Designing a minibinder against Mediator subunit 21

We start with an 81-residue minibinder that has no well-defined place on its target, so we cannot yet say which residues meet. The target is Mediator of RNA polymerase II transcription subunit 21 from Sagittula stellata, or possibly one domain of it.

Target sequence: MGMADDPSPEELRQKQLQGLLEVRQNVEAMIVSLEADLEAVIALANDPDVSEEARDKAFNKLAEIDHNLSQAQALQVQIEDLIAENQAMSSSQQESATSGSD

Starting design: KKSKKELYKEIEELFLSNISSFLSAVESFEKSADLFFSSIEDDDDGGKKKSRFSELIDRSLRLAEYYEDSFDSFDFKDLLQ

Structure prediction before any mutation:
């Protein structure tokens, strides 16, 4: 009686795709936030009214933001690869169903 | 036109919103991945996909932790004194 509740392989693939798309959207939002942080820290580093100590802290923060941004961008690439692979599974299944010759 | 105080308050709110939303999305993906792998029997491609999904989840959680730690170590209030 649980067989009617079992998702098909295509339904599971679609759920995975939706999850990947959600993670991708949130990584993109995080990148936007990191770029805004970077802009704010650069503005502080160039602000003539901040102390030399505050300027030094801003420069140290730039390195941290740059590292976080690089990691987020690498994650974005990994997500895009998984999305492409997920969609290739759909095309392969479709190809198997429609391309029976040559 | 925003003051510096208002600008940095908005950055803090954006950070908190982004980290919460990101962790929720990763958790949702982890659940869908668990469901998928519980439904496949014994498959070499399934093992590779599980490993790559686990790596994605691990990297996502580490990014969230590092991003959160980075924000905690940097206090904009000290810079605005």
């Amino acid at each position: 009686m649980g067989m009617a509740d079992d998702p098909s392989p295509e339904e599971l693939r679609q759920k995975q795709l939706q999850g990947l798309l959600e993670v991708r959207q949130n990584v993109e939002a995080m990148i936007v936030s990191l770029e805004a942080d970077l802009e704010a820290v650069i503005a502080l580093a160039n602000d003539p009214d901040v102390s030399e100590e505050a300027r030094d802290k801003a420069f140290n923060k730039l390195a941290e933001i740059d590292h976080n941004l690089s990691q987020a961008q690498a994650l974005q690439v990994q997500i895009e690869d998984l999305i492409a692979e997920n969609q290739a599974m759909s095309s392969s299944q479709q190809e198997s169903a429609t391309s029976g010759s040559d | 036109k925003k003051s510096k105080k208002e600008l940095y308050k908005e950055i803090e709110e954006l950070f908190l919103s982004n980290i919460s939303s990101f962790l929720s999305a990763v958790e949702s993906f982890e659940k869908s991945a668990d469901l998928f792998f519980s439904s496949i029997e014994d498959d070499d491609d399934g093992g590779k996909k599980k490993s790559r999904f686990s790596e994605l989840i691990d990297r996502s959680l580490r990014l969230a932790e590092y991003y959160e730690d980075s924000f905690d170590s940097f206090d904009f209030k000290d810079l605005l004194q």

Every complex here is a computed model, and every binding outcome is a prediction drawn from those models, not a measurement. Each variant is made from, and compared with, the best design so far. Mutations are always in the binder.

Variant 1. We change Arg59 to Leu and Tyr66 to Gln, both in helix 2, where neither has partners we can assign. The pair is predicted to be neutral. The binder still finds no settled position, so there are no contacts to interpret, and we keep the starting design.

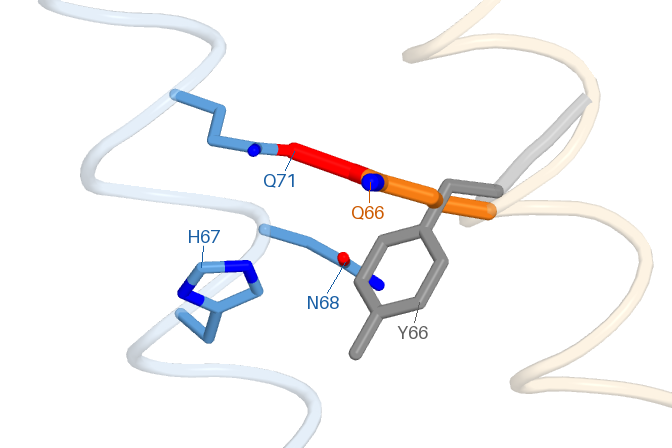
Tyr66 to Gln near target His67, Asn68 and Gln71, with the old side chain gray, the new one orange and target residues blue. Each close-up shows one of several predicted models, with close polar atoms joined by dashes; a bond that most other predictions lack is treated as absent in the text.

Variant 2. Again without known contacts, we change Phe36 to Tyr in helix 1, and Phe74 to Asp and Asp78 to Glu in helix 3. The combination is predicted to be beneficial, and we carry it forward. The binder now docks: Tyr36 rests against target Leu12, Glu78 forms a salt bridge with target Lys57, and Asp74 has no lasting partner. Glutamate's longer reach may help, as may removing a possibly exposed phenylalanine, but we cannot divide the credit.

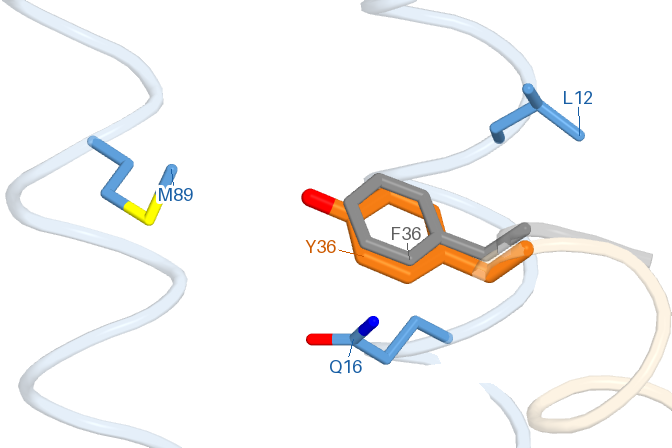
Phe36 to Tyr, with target Leu12, Gln16 and Met89.

Variant 3. Leu63, in helix 2, nestles against target Met30, Asn68 and Ala72, and we change it to Ile. The prediction is deleterious, and the defined binding mode disappears. Isoleucine is just as large and hydrophobic, but it branches closer to the backbone, which suggests that shape matters here.

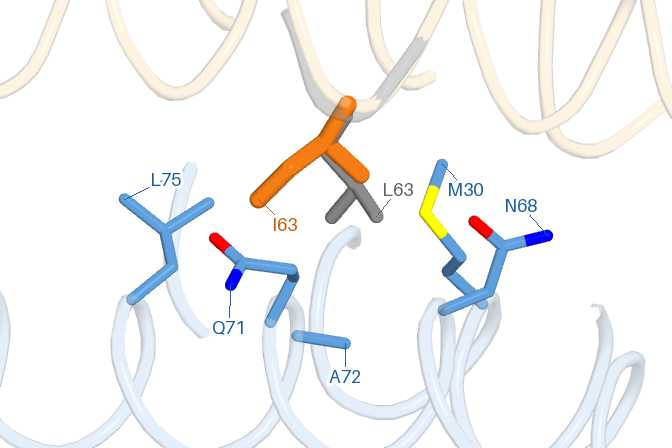
Leu63 to Ile, with target Met30, Asn68, Gln71, Ala72 and Leu75.

Variant 4. In helix 1 we change Lys4 to Leu and Phe22 to Gln. Lys4 touches target Leu44 and pairs with target Asp47. Phe22 lies against target Asn26, Val27, Met30 and Leu75, with a backbone hydrogen bond to Asn26. This variant is predicted to be strongly deleterious, and it has no reliable placement. Losing an aromatic ring from a largely hydrophobic patch is a plausible cause, although the salt bridge goes too.

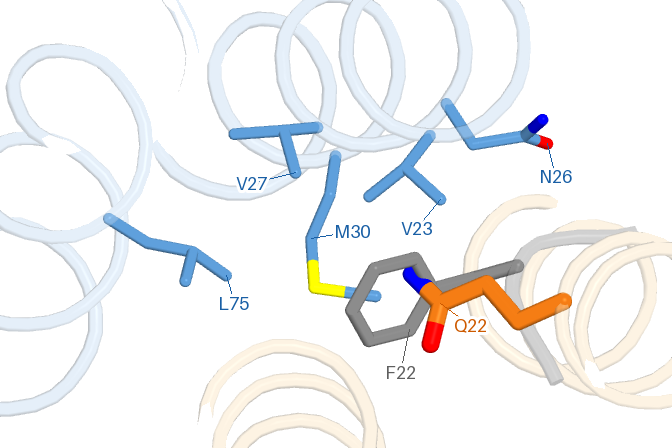
Phe22 to Gln, laid onto the earlier design's pose, with target Val23, Asn26, Val27, Met30 and Leu75.

Variant 5. We change Leu63 to Asn, at the spot facing target Met30, Asn68 and Ala72. A strongly deleterious effect is predicted, with docking again uncertain. Asparagine branches where leucine does but is polar. Taken with isoleucine, it suggests that the site needs both leucine's shape and its hydrophobicity.

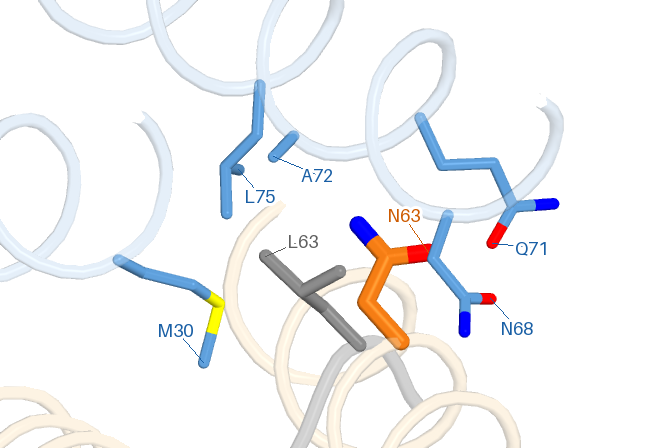
Leu63 to Asn, with target Met30, Asn68, Gln71, Ala72 and Leu75.

Variant 6. Along helix 2 we change Glu55 to Asp, Arg59 to Asn and Leu63 to Asp. Glu55 grazes target Gln78, Arg59 hydrogen-bonds to it, and Leu63 sits against target Met30, Asn68 and Ala72. Together they are predicted to be strongly deleterious, and the binder loses its defined position. A charge in leucine's place is probably costly, though the shorter side chains near Gln78 may also contribute.

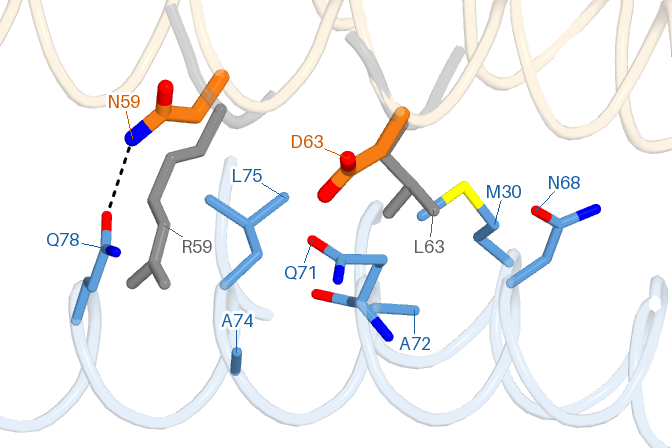
Leu63 to Asp and Arg59 to Asn, with target residues including Met30, Asn68, Ala72, Leu75 and Gln78.

Variant 7. Phe29, in helix 1, covers target Gly19, Leu20 and Val23, and we change it to Leu. This is predicted to be beneficial and becomes the best design so far. Leucine keeps the same partners, while binder Phe53 gains contact with target Leu20. The smaller side chain may let both binder helices settle closer to the target.

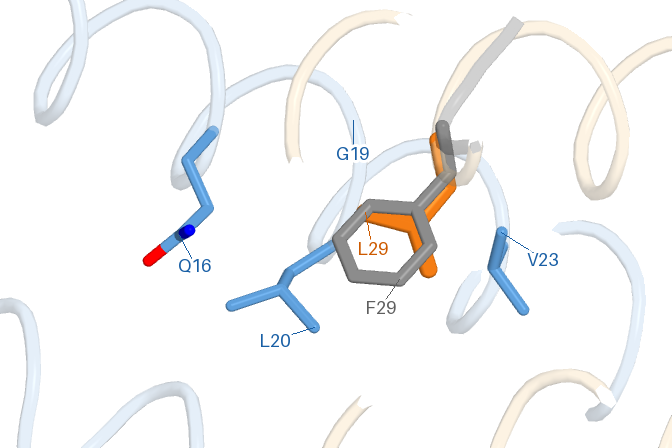
Phe29 to Leu, with target Gln16, Gly19, Leu20 and Val23.

Variant 8. We change Gly46 to Ala, at a helix 2 position with no consistent target contact. The mutation is predicted to be strongly beneficial, and we keep it. Alanine makes no lasting contact either, so the interface does not explain the gain. Alanine favors a helix much more than flexible glycine does, and it may steady the binder's own fold.

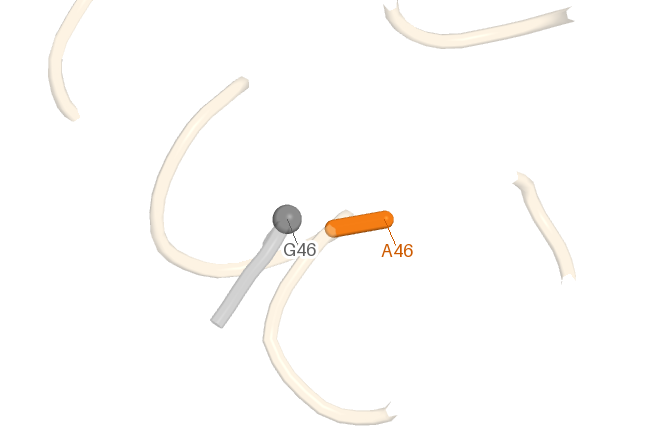
Gly46 to Ala, with no target residue close enough to draw.

Variant 9. Tyr66, in helix 2, leans on target His67 and Asn68, and we change it to His. The predicted effect is neutral, so tyrosine stays. Histidine only brushes Asn68, which suggests that the larger ring's packing contributes little.

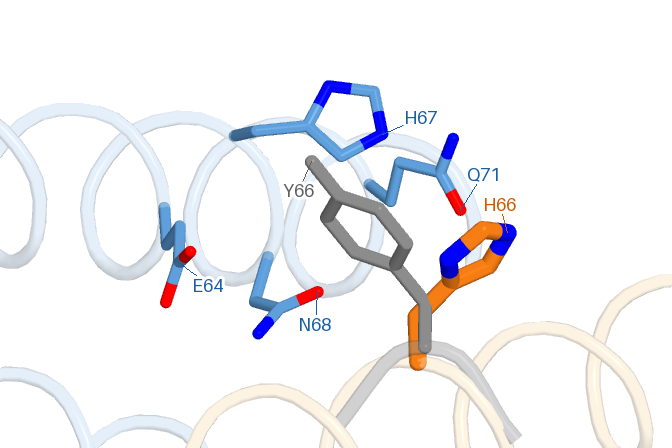
Tyr66 to His, with target Glu64, His67, Asn68 and Gln71.

Variant 10. We change Phe53 to Met and Tyr66 to Ser, both in helix 2. Phe53 contacts target Gln16, Leu20 and Leu82, and Tyr66 contacts target His67 and Asn68. The pair is predicted to be beneficial, and both go forward. Met53 keeps the same neighbors, and Ser66 hydrogen-bonds to Asn68. Binder Tyr36 and Lys49 also reach target Met89, and binder Leu63 gains packing against Asn68. Flexible methionine and small serine may allow a closer fit, but neither is tested alone.

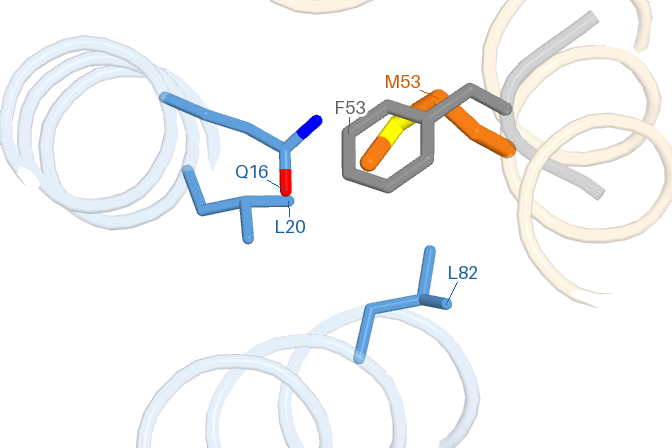
Phe53 to Met, with target Gln16, Leu20 and Leu82.

Variant 11. Ala25, in helix 1, sits against target Glu22 and Val23, and we change it to Ser. This is predicted to be neutral and is not kept. Serine retains the packing and hydrogen-bonds to target Asn26, but binder Phe22 loses its backbone bond to that residue, and binder Ser21 switches to a backbone bond. The hydrogen bonds seem to be rearranged with no net gain.

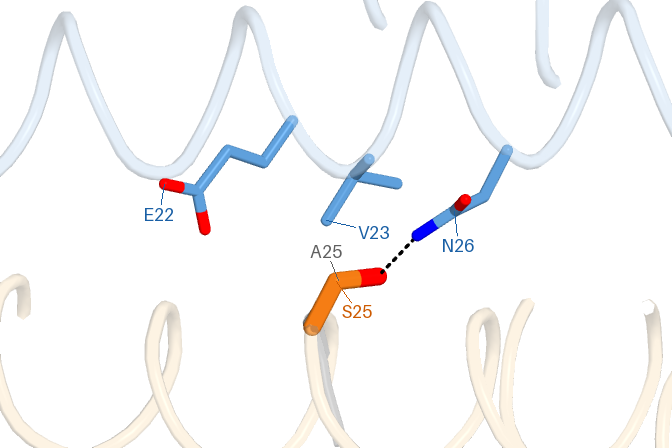
Ala25 to Ser, with target Glu22, Val23 and Asn26.

Variant 12. We change Lys4 to Arg, in helix 1, where the lysine by now has no persistent target partner. The prediction is neutral, and lysine remains. Arginine touches target Leu44 and forms a salt bridge with target Asp47, and binder Asp75 meets target Lys57. However, binder Phe76 loses contact with target Asp37, so gains and losses may cancel.

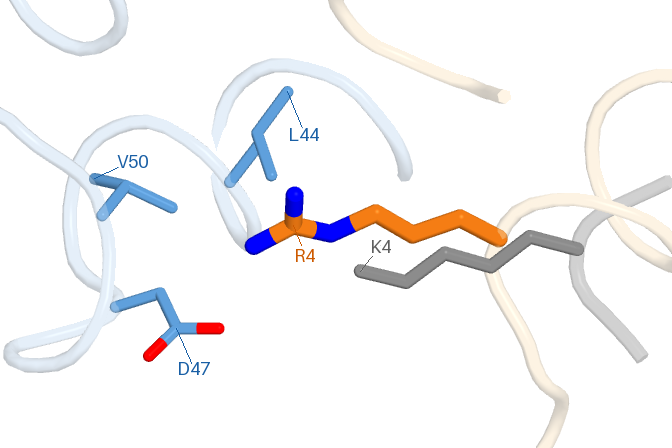
Lys4 to Arg, with target Leu44, Asp47 and Val50.

Variant 13. We change Ser21 to Lys in helix 1 and Ser60 to Ala in helix 2. Ser21 hydrogen-bonds to target Asn26, and Ser60 skims target Leu75. The two are predicted to be neutral together, and we keep neither. Ala60 now packs against Leu75, and binder Val26 against target Val23, while Lys21 hardly reaches Asn26 and binder Phe22 loses its backbone bond there. Better packing may offset the lost hydrogen bonds.

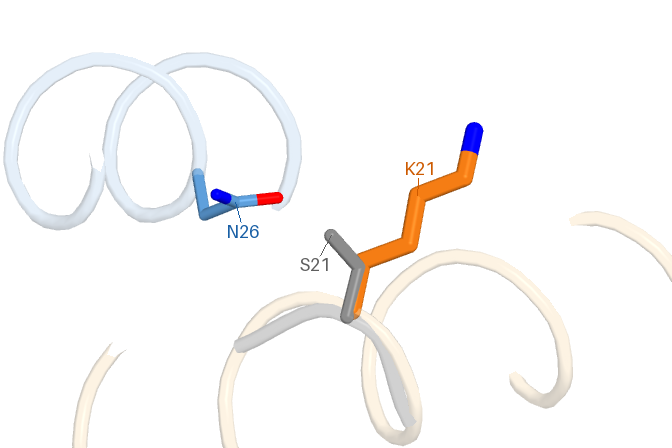
Ser21 to Lys, with target Asn26.

Variant 14. Val26, in helix 1, makes only glancing contact with target Val23, and we change it to Tyr. The mutation is predicted to be strongly deleterious. Tyrosine does pack against Val23, and the backbone bond to target Asn26 shifts from binder Phe22 to Ser21. These modest changes do not explain so large a loss, though the ring may crowd the interface or the binder's core.

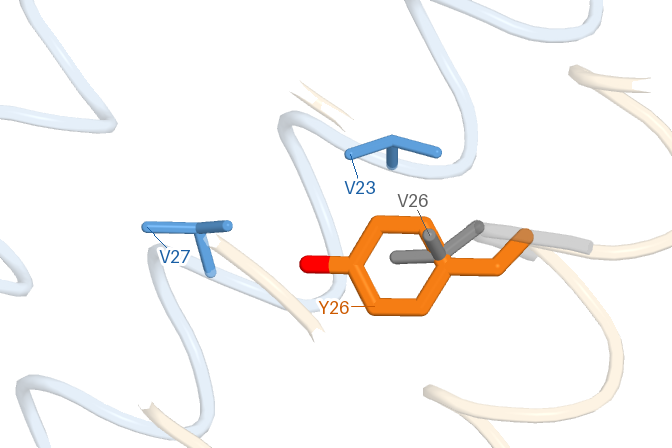
Val26 to Tyr, with target Val23 and Val27.

Variant 15. We change Leu29 back to Phe, where leucine rests on target Gly19, Leu20 and Val23. The reversal is predicted to be deleterious. The ring also reaches target Gln16, but binder Met53 loses that contact, and binder Leu63 loses target Gln71. As variant 7 suggests, extra bulk here may hold helix 2 away.

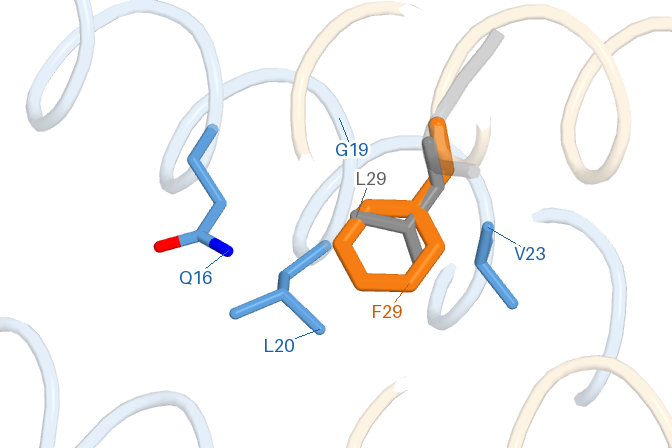
Leu29 to Phe, with target Gln16, Gly19, Leu20 and Val23.

Variant 16. In helix 1 we change Ile19 to Leu, Ser32 to Arg and Ala33 to Ser. Ile19 and Ala33 lightly touch target Met30 and Gln16, respectively, and Ser32 lies against target Lys15. The set is predicted to be neutral and is left behind. Arg32 keeps that packing and hydrogen-bonds to the Lys15 backbone and target Gln18, while Ser33 bonds to Gln16. Leu19 has no regular partner, and binder Phe37 loses contact with Gln16. The new bonds may merely replace bonds to water.

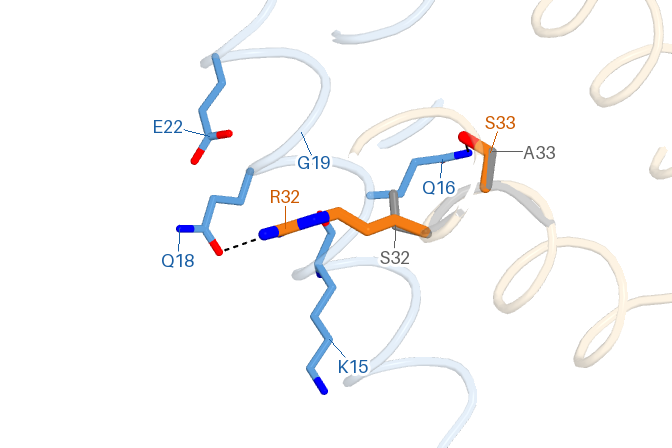
Ser32 to Arg and Ala33 to Ser, with target Lys15, Gln16, Gln18, Gly19 and Glu22.

The best design overall is variant 10. It carries Phe29 to Leu, Phe36 to Tyr, Gly46 to Ala, Phe53 to Met, Tyr66 to Ser, Phe74 to Asp and Asp78 to Glu. It is predicted to bind far better than the start, with a confidently modeled interface.

Final design: KKSKKELYKEIEELFLSNISSFLSAVESLEKSADLYFSSIEDDDDAGKKKSRMSELIDRSLRLAESYEDSFDSDDFKELLQ

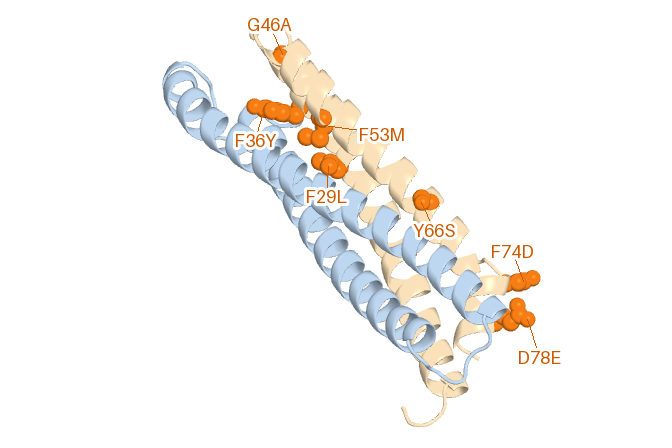
The whole final complex, with the target pale blue, the binder pale orange and side chains that differ from the start as orange spheres.

So what does this target want? The predictions favor well-fitted hydrophobic side chains along its helices. The clearest cases are binder Leu63, against target Met30, Ala72 and Leu75, and binder Leu29, against target Gly19, Leu20 and Val23. Binder Phe22 on target Val27 and Met30, and binder Met53 on target Leu20 and Leu82, fit the pattern, though neither is changed alone. The modeled packing extends through binder Tyr36 at target Leu12, binder Leu56 at target Ile79, and binder Phe76 and Leu79 at target Val41 and Leu44, respectively.

Around this packing, the favored design pairs binder Glu78 with target Lys57 and binder Arg52 with target Glu85. Binder Arg59 and Ser66 hydrogen-bond to target Gln78 and Asn68, respectively, although adding polar contacts elsewhere brings no clear predicted gain. Away from the interface, the predictions favor alanine over glycine at binder position 46. They argue against isoleucine or polar residues at binder position 63, and against aromatic bulk at binder positions 26 and 29.